Researcher: A phenylalanine stands out on the target, its ring sharing a helix with leucines, near cysteine-rich loops. The protein is a 2-oxoacid:acceptor oxidoreductase from Syntrophomonadaceae, or possibly one domain of it, and the binder is a nanobody.

The target sequence: MARGVVTFSSDRCKACGLCILFCPKQIMGFDKTSINILGYHPVSLVKPEDCNGCGICAVMCPDLVIEVGRE

The starting nanobody: QVQLQESGGGLVQAGGSLRLSCAASGTTISINILGWYRQAPGKERELVAGINPGGTTPYADSVKGRFTISRDNAKNTVYLQMNSLKPEDTAVYYCAVFRRLPGYEHAYEYYWGQGTQVTVSS

Structure prediction before any mutation:
């Protein structure tokens, strides 16, 4: 029952959209309810239960926002 | 230094097609993450298509099935083929290169083109 666990350093996020676009499960999105210190809506995991822990989002992120592990 | 030059924009009627080109110099596009963004007046910039070094080409839902990103590594050029164009596709289109900094595992430099205007009339 291993699944992915994703941790965000949201104050680093510049909303480039790469992690969202490249996520093979299409389960990421911008959090429209918050604005980080840089003035962007940071990325979040919209459907965390569907994460398989592949780590593609962390590899794609140019701003070191995302860490991926497995339970 | 990295330079990006877009071309191929213009005025086209709805249902038409355009092919955008982005010629790169100062970096090798085959080892970088490449993207096409667009920005309409009064709207936030949005990423519509990407390609990574492994050749994975994801698209935003708004353009999926109509737009195709590709690259020609010999010409160091990335393309966006835009078919079945709609007035909603009207925007300035920018190519972007995300270049890994030498000696750093996860850091990237961002490079943007000047943009090319695409106008789709009804």
């Amino acid at each position: 029952m291993a699944r992915g666990v994703v941790t965000f350093s949201s104050d680093r996020c510049k909303a480039c959209g790469l992690c969202i676009l490249f996520c093979p499960k299409q389960i990421m999105g911008f959090d429209k309810t918050s604005i980080n210190i840089l003035g962007y809506h940071p990325v979040s995991l919209v459907k965390p239960e569907d994460c398989n822990g592949c780590g593609i989002c962390a590899v794609m992120c140019p701003d070191l926002v995302i860490e991926v592990g497995r339970e | 230094q990295v330079q990006l030059q877009e071309s191929g924009g213009g005025l086209v009627q709805a249902g038409g097609s355009l092919r955008l080109s982005c010629a790169a110099s100062g970096t090798t596009i085959s080892i970088n993450i490449l993207g096409w963004y667009r920005q309409a007046p009064g709207k936030e910039r949005e990423l519509v298509a990407g390609i990574n070094p492994g050749g994975t080409t994801p698209y935003a839902d708004s353009v999926k099935g109509r737009f195709t990103i590709s690259r020609d590594n010999a010409k160091n050029t990335v393309y966006l083929q835009m078919n079945s164009l709609k007035p909603e596709d009207t925007a300035v289109y920018y190519c972007a290169v995300f270049r890994r900094l030498p000696g750093y595992e996860h850091a990237y430099e961002y490079y943007w083109g000047q943009g090319t205007q695409v106008t789709v009339s009804s």

Numbering runs sequentially along each chain, without an antibody scheme. How do they meet?

Modeller: Every structure and outcome here is a prediction, with no measured affinity behind it. That ring is the target's Phe22, which joins Leu18, Leu21 and Met60 in a hydrophobic patch met by the nanobody's CDR1, CDR2 and framework. CDR3 lies along the target's Val59 to Leu64. Each variant mutates the parent, the best nanobody so far.

Researcher: In the model, do I33T, Y108F and Y110N together tighten or loosen the complex?

Modeller: They loosen it greatly, leaving no reliable predicted pose. In the parent, CDR1's Ile33 rests on the target's Leu18 and Met60. CDR3's Tyr108 and Tyr110 flank the target's Pro62, hydrogen bonding to its Val59 backbone and Asp63 respectively. The mutations make one side chain polar, strip another's hydroxyl and shorten the third, and any could be responsible.

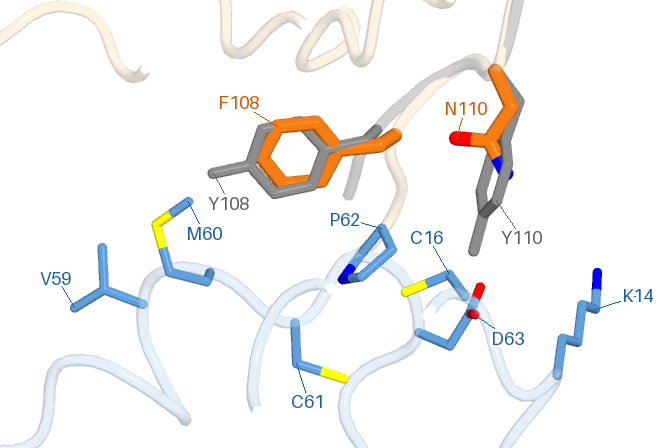
Y108F and Y110N overlaid on the parent's pose near Val59, Pro62 and Asp63, with old side chains gray, new ones orange and target residues blue. Here and below, any dashes link polar atoms that lie close in one sampled model; the text counts only contacts that most of the models share.

Researcher: Would P58V, Y104S and Y110G leave binding unaffected?

Modeller: No, predicted binding drops sharply, and the complex cannot be placed with confidence. CDR2's Pro58 loses the ring that lies against the target's Leu21 and Phe22, and glycine at 110 has nothing to reach Asp63 with. CDR3's Tyr104 has no steady contact to lose.

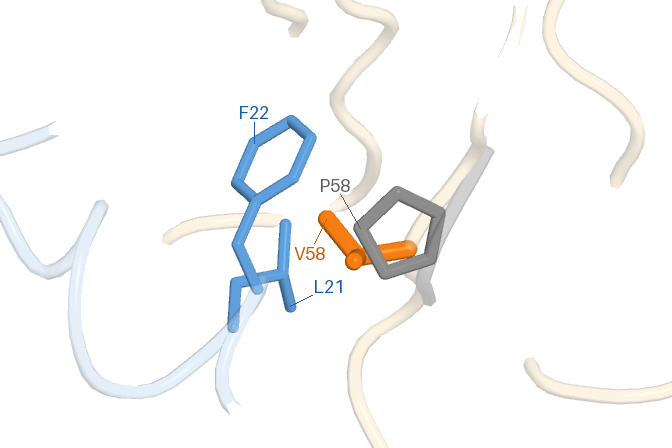
P58V laid onto the parent's pose beside the target's Leu21 and Phe22.

Researcher: Is P58V alone predicted to be the better binder?

Modeller: No, it is predicted far worse, again without a dependable pose, so this mutation is damaging by itself. Valine is also hydrophobic, which suggests that proline's compact shape or its restraint on the backbone matters against the target's Leu21 and Phe22.

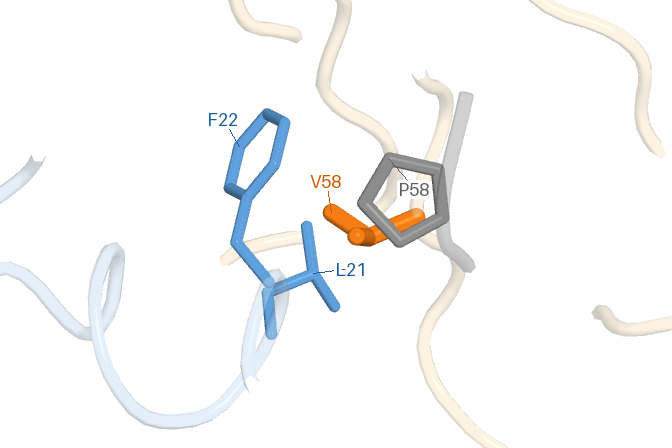
The single mutation P58V on the parent's pose, with target residues Leu21 and Phe22.

Researcher: What's the likely effect of G50I?

Modeller: Likely a large loss in binding. Gly50 in CDR2 only grazes the target's Leu21 and Phe22, and with isoleucine no convincing pose emerges. A hydrophobic side chain suits those neighbours chemically, so the trouble may be lack of room.

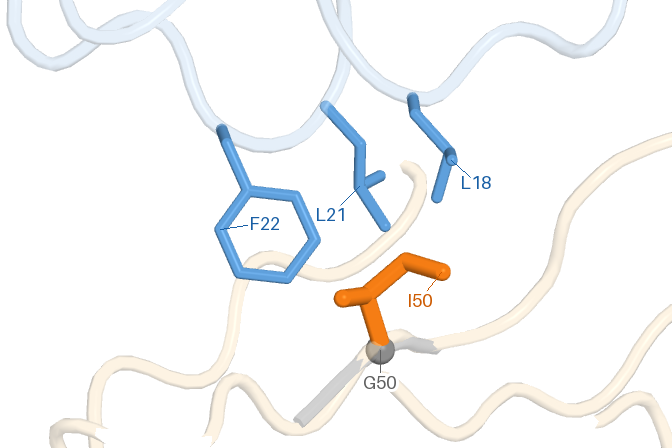
G50I superimposed on the parent's pose near the target's Leu18, Leu21 and Phe22.

Researcher: Does G50R tighten or loosen the modelled complex?

Modeller: It loosens it severely, and the pose is again uncertain. Arginine would bring both bulk and charge to the hydrophobic patch. With such different side chains failing, I infer that glycine leaves space for the target's helix to approach.

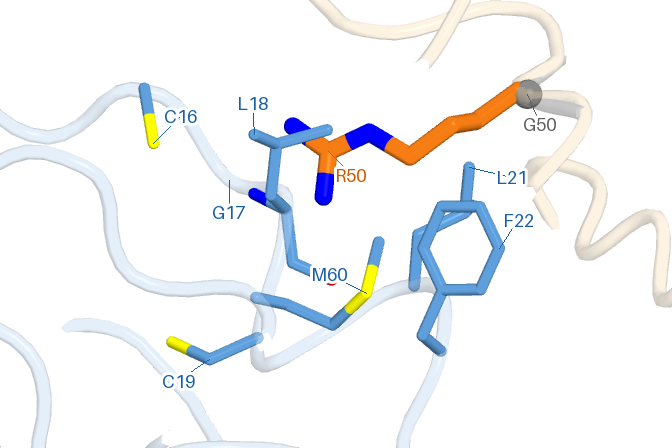
G50R placed on the parent's pose among the target's Leu18, Leu21, Phe22 and Met60.

Researcher: Is it true that I33F, H106D and A107S would leave binding as it is?

Modeller: No, computed binding falls steeply, with no trustworthy pose. Phenylalanine may crowd the target's Leu18 and Met60. In CDR3, aspartate puts a charge where His106 leans on the target's Leu64, while Ala107 only brushes its Pro62. These effects cannot be separated.

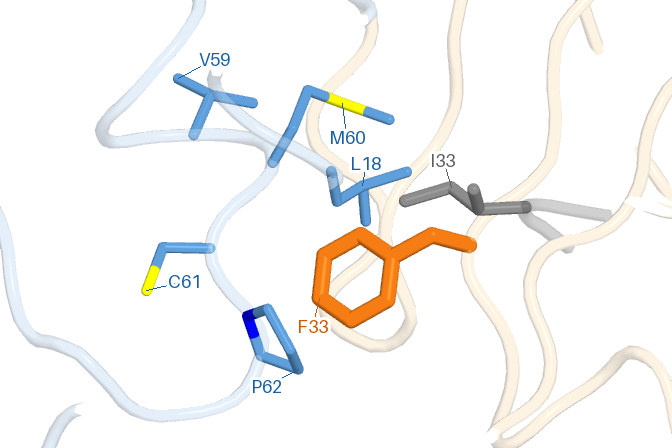
I33F with the target's Leu18, Val59, Met60, Cys61 and Pro62.

Researcher: Is the variant with Y104R, E105K and Y110R predicted to bind better?

Modeller: Yes, it is predicted better and becomes the parent. All three sit in CDR3. Arg110 still lies against the target's Pro62, and turns the hydrogen bond with Asp63 into a salt bridge. Positions 104 and 105 make no steady contact before or after. The charge pairing is a plausible cause, though the mutations arrive together.

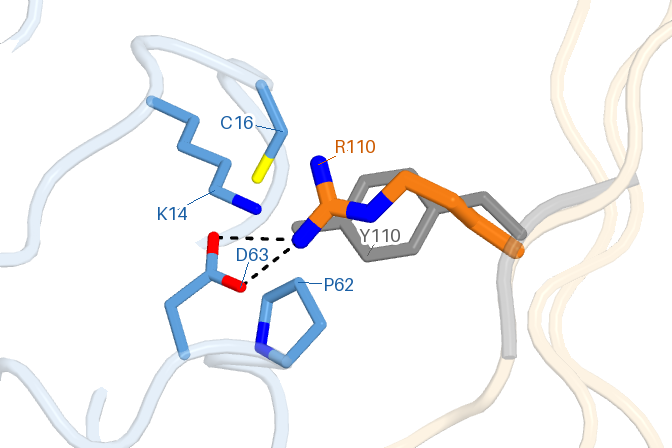
Y110R beside the target's Lys14, Cys16, Pro62 and Asp63.

Researcher: What is I33M likely to do?

Modeller: It likely costs a great deal of binding. Methionine keeps the contact with the target's Met60 but loses Leu18. A flexible, unbranched chain seems less able than isoleucine to sit against both.

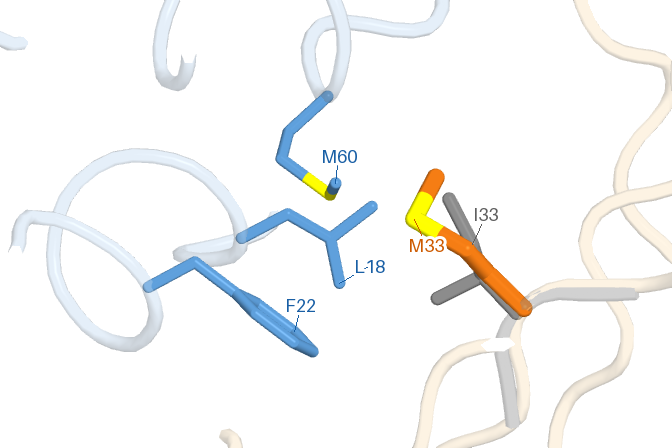
I33M near the target's Leu18, Phe22 and Met60.

Researcher: In the model, do N52H, H106I and R110Y tighten or loosen the complex?

Modeller: They loosen it greatly, and no pose is predicted with confidence. Histidine enlarges CDR2's Asn52, which lies against the target's Phe22. His106 by now only skims the target's Cys61 and Leu64. Restoring tyrosine at 110 removes the salt bridge, but the starting nanobody docks with that tyrosine, so the other mutations may well contribute.

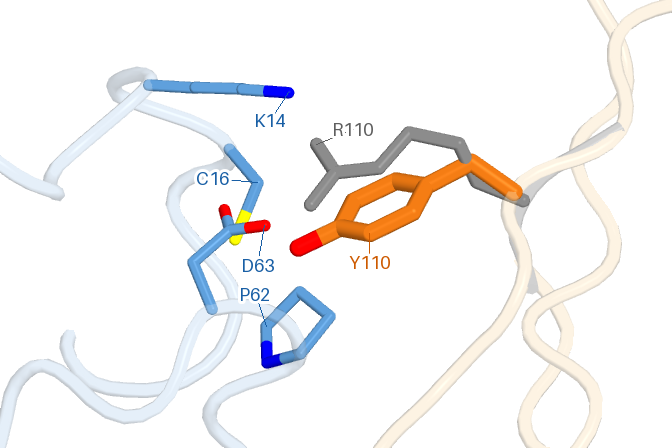
R110Y overlaid on the parent's pose near the target's Lys14, Pro62 and Asp63.

Researcher: Would binding be unaffected by G50S, N52S and R100H?

Modeller: No, it is expected to drop heavily, and the docking is unreliable. Serine adds a side chain in the apparently tight space at 50 and shortens the one meeting the target's Phe22 at 52. CDR3's Arg100 only lightly touches the target's Val59. No single mutation can be blamed.

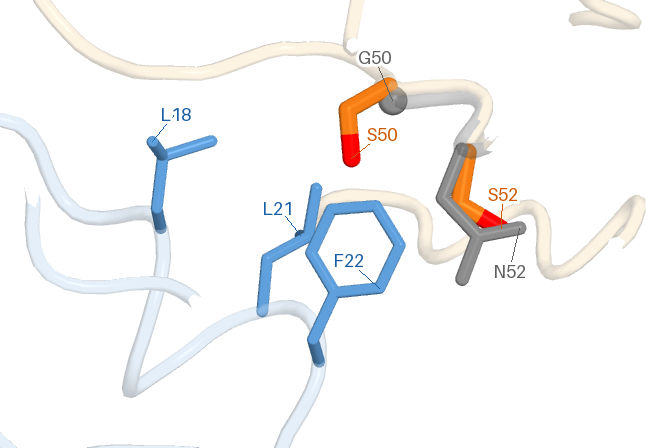
N52S and G50S laid onto the parent's pose by the target's Leu18, Leu21 and Phe22.

Researcher: Is R110I predicted to be the better binder?

Modeller: No, it is predicted far worse, with no settled pose. Isoleucine could in principle cover the target's Pro62, but it can neither hydrogen bond nor pair charges with Asp63. Tyrosine and arginine both reach that carboxylate, so a long hydrogen-bond donor appears to be what matters.

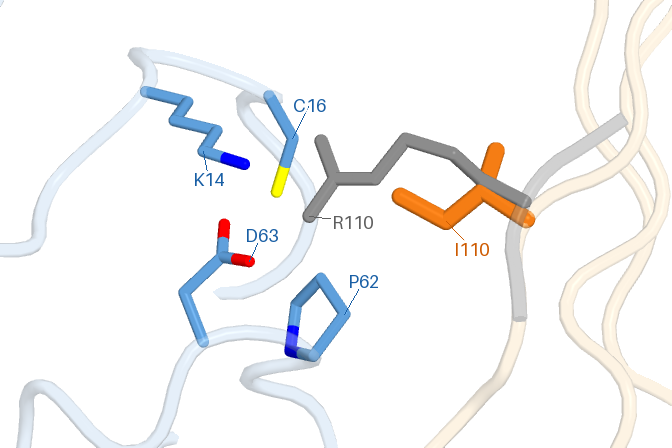
R110I with the target's Lys14, Cys16, Pro62 and Asp63.

Researcher: What's the likely effect of I33L?

Modeller: Likely a large loss in binding. Leucine retains the target's Leu18 and Met60 and also touches Phe22, but the nanobody shifts its position. It branches one carbon further out than isoleucine, which may disturb the fit. Touching more of the target need not improve a design.

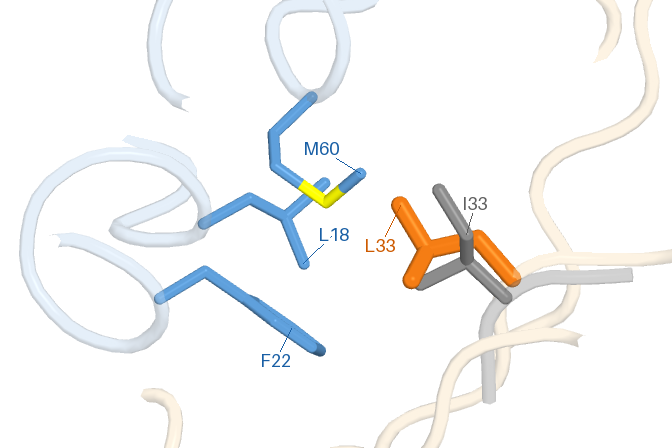
I33L against the target's Leu18, Phe22 and Met60.

Researcher: Do I33V, Y59H and Y108D tighten or loosen the modelled complex?

Modeller: They tighten it in the model, and all three carry forward. Val33 keeps isoleucine's branching next to the backbone and meets the target's Leu18, Phe22 and Met60. CDR2's His59 grazes the target's Leu21, as the tyrosine does. Asp108 gives up the hydrogen bond to the target's Val59 and most contact with Pro62, while the nanobody's Arg110 comes close to the target's like-charged Lys14. Valine's fit may help, but these contacts don't clearly explain the gain.

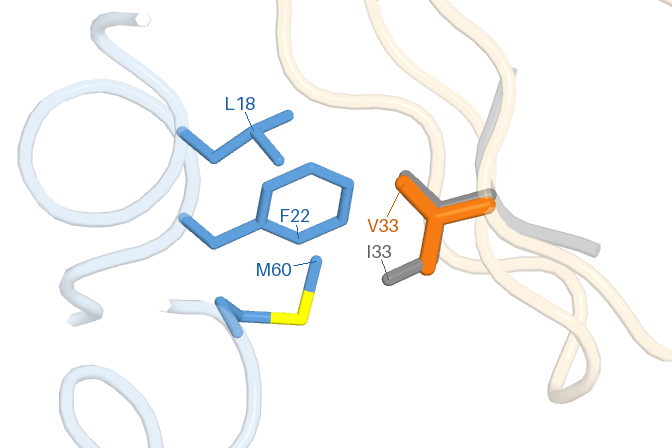
I33V alongside the target's Leu18, Phe22 and Met60.

Researcher: Is it true that K105M would leave binding unaffected?

Modeller: No, predicted binding drops. CDR3's Lys105 just brushes the target's Val59, and methionine makes no steady contact. So faint a contact explains little, though the loop's positive charge may matter.

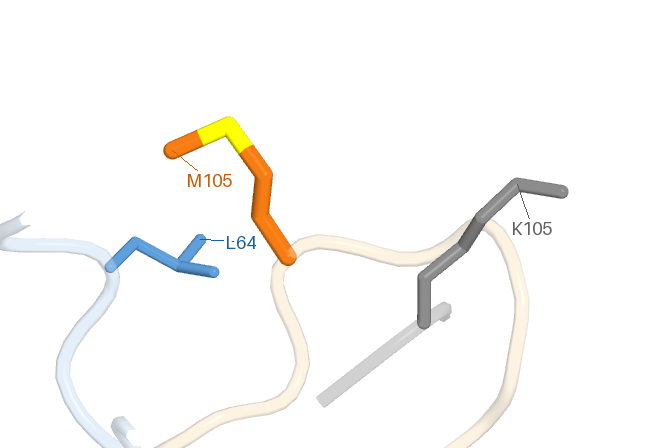
K105M near the target's Leu64, with the parent laid onto the variant's pose.

Researcher: Is the N52D variant predicted to bind better?

Modeller: Yes, it is predicted better and is the new parent. Aspartate is about the size of asparagine and still rests on the target's Phe22. The new contacts arise in CDR3: Arg100 hydrogen bonds to the backbone of the target's Cys61, and Arg104 to that of Ala58 and Cys61. The added negative charge may help position these arginines, whose side chains are good donors to backbone carbonyls.

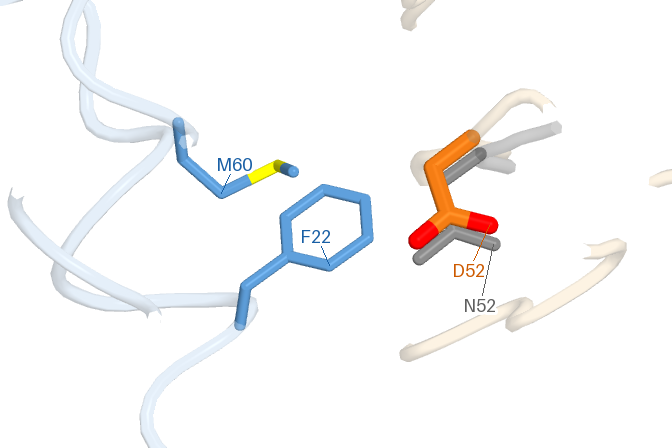
N52D with the target's Phe22 and Met60.

Researcher: What's the likely effect of I51L, R104M and H106A?

Modeller: Likely a large loss in binding, and the pose moves. Met104 loses arginine's hydrogen bonds and its contact with the target's Leu64. The nanobody's Asp108, which in this parent lies against the target's Pro62 and shares a backbone hydrogen bond with it, loses both interactions. CDR2's position 51 and CDR3's 106 stay marginal, near the target's Phe22 and Leu64 respectively. R104M is the natural suspect, though it isn't isolated.

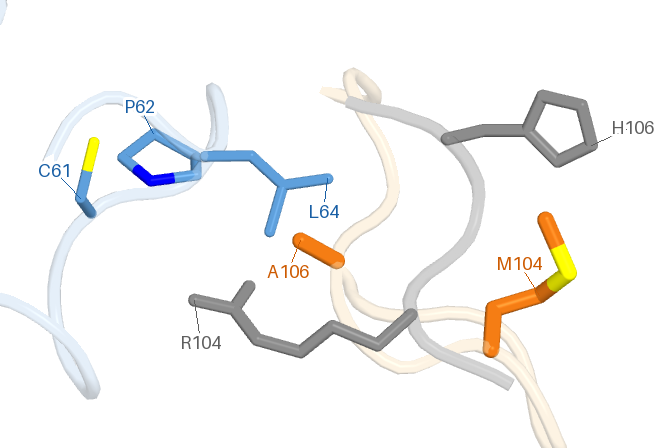
R104M and H106A near the target's Cys61, Pro62 and Leu64, with the parent laid onto the variant's pose.

Researcher: In the model, does R104D tighten or loosen the complex?

Modeller: It loosens the predicted complex greatly. Aspartate is short and cannot donate to backbone carbonyls, and it makes no steady contact. The nanobody's Asp108 again lets go of the target's Pro62. This suggests that Arg104, idle when first introduced, now holds this stretch of CDR3 in place.

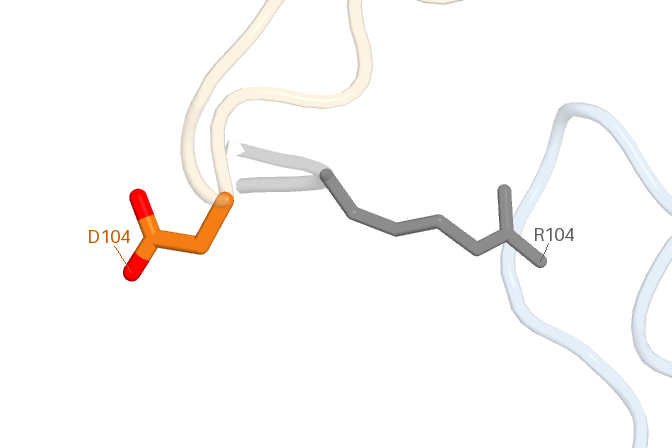
R104D with the parent laid onto the variant's pose, and no target residue close enough to draw.

Researcher: Would V33A, D52E and R104E leave binding unchanged?

Modeller: No, computed binding falls sharply, without a credible pose. Alanine offers less surface to the target's Leu18 and Met60, glutamate lengthens the side chain against Phe22, and position 104 again turns acidic. That reversal fits the R104D result, but all three may contribute.

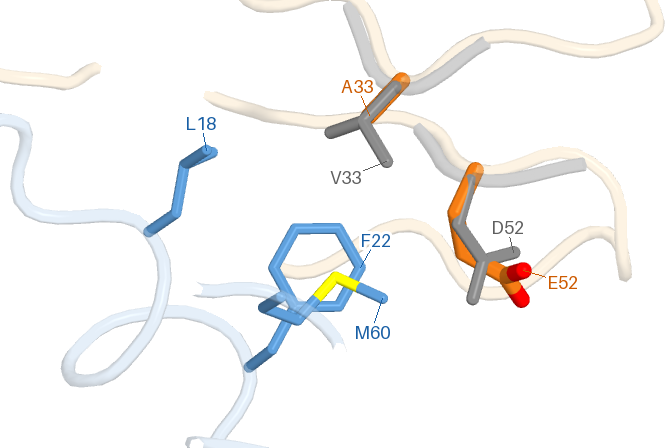
V33A and D52E on the parent's pose beside the target's Leu18, Phe22 and Met60.

Researcher: Is the variant with P58L, R104A and R110V predicted to be the better binder?

Modeller: No, it is predicted far worse, and its placement is uncertain. It replaces the proline against the target's Leu21 and Phe22, the arginine bonded to the target's backbone, and the arginine paired with Asp63. Removing the positive charge near the target's Lys14 evidently doesn't compensate.

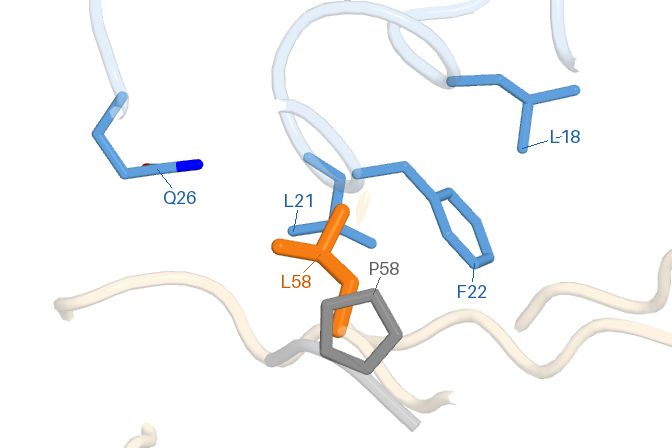
P58L overlaid on the parent's pose near the target's Leu18, Leu21, Phe22 and Gln26.

Researcher: Which design comes out best overall?

Modeller: The one carrying I33V, N52D, Y59H, Y104R, E105K, Y108D and Y110R. It is predicted to bind far better than the starting nanobody, with a confidently modelled interface.

Its sequence: QVQLQESGGGLVQAGGSLRLSCAASGTTISINVLGWYRQAPGKERELVAGIDPGGTTPHADSVKGRFTISRDNAKNTVYLQMNSLKPEDTAVYYCAVFRRLPGRKHADERYWGQGTQVTVSS

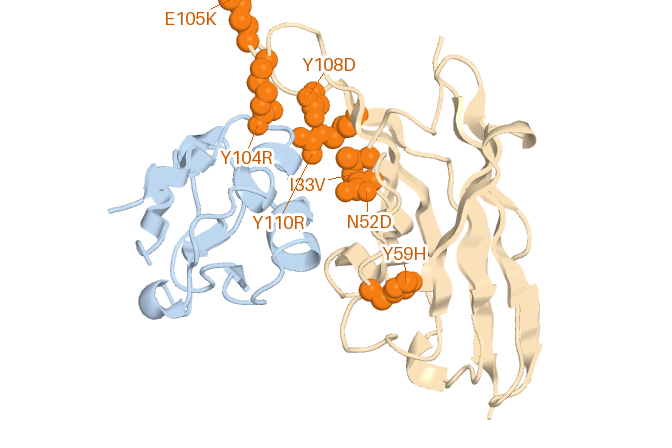
The whole final complex, with the target pale blue, the nanobody pale orange and side chains that differ from the start as orange spheres.

Researcher: What does this target want from a binder?

Modeller: On its hydrophobic patch, the predictions favor a close fit of compact side chains: valine or isoleucine at 33 against Leu18 and Met60, Pro58 against Leu21 and Phe22, Asp52 against Phe22, and glycine at 50. The nanobody's Leu47, Thr56 and Phe98 complete the packing, and its Tyr37 hydrogen bonds to the target's Cys16 backbone, though these four are never varied.

Along the target's Ala58 to Leu64, the predictions favor long, positively charged donors. The nanobody's Arg100 and Arg104 bond to the backbone there, and Arg110 pairs with Asp63. The backbone of its Asp108 bonds to the target's Pro62, and lysine does better than methionine at 105.

The predictions argue against leucine or methionine at 33, bulk at 50, replacing Pro58, an acidic side chain at 104, and a purely hydrophobic one at 110.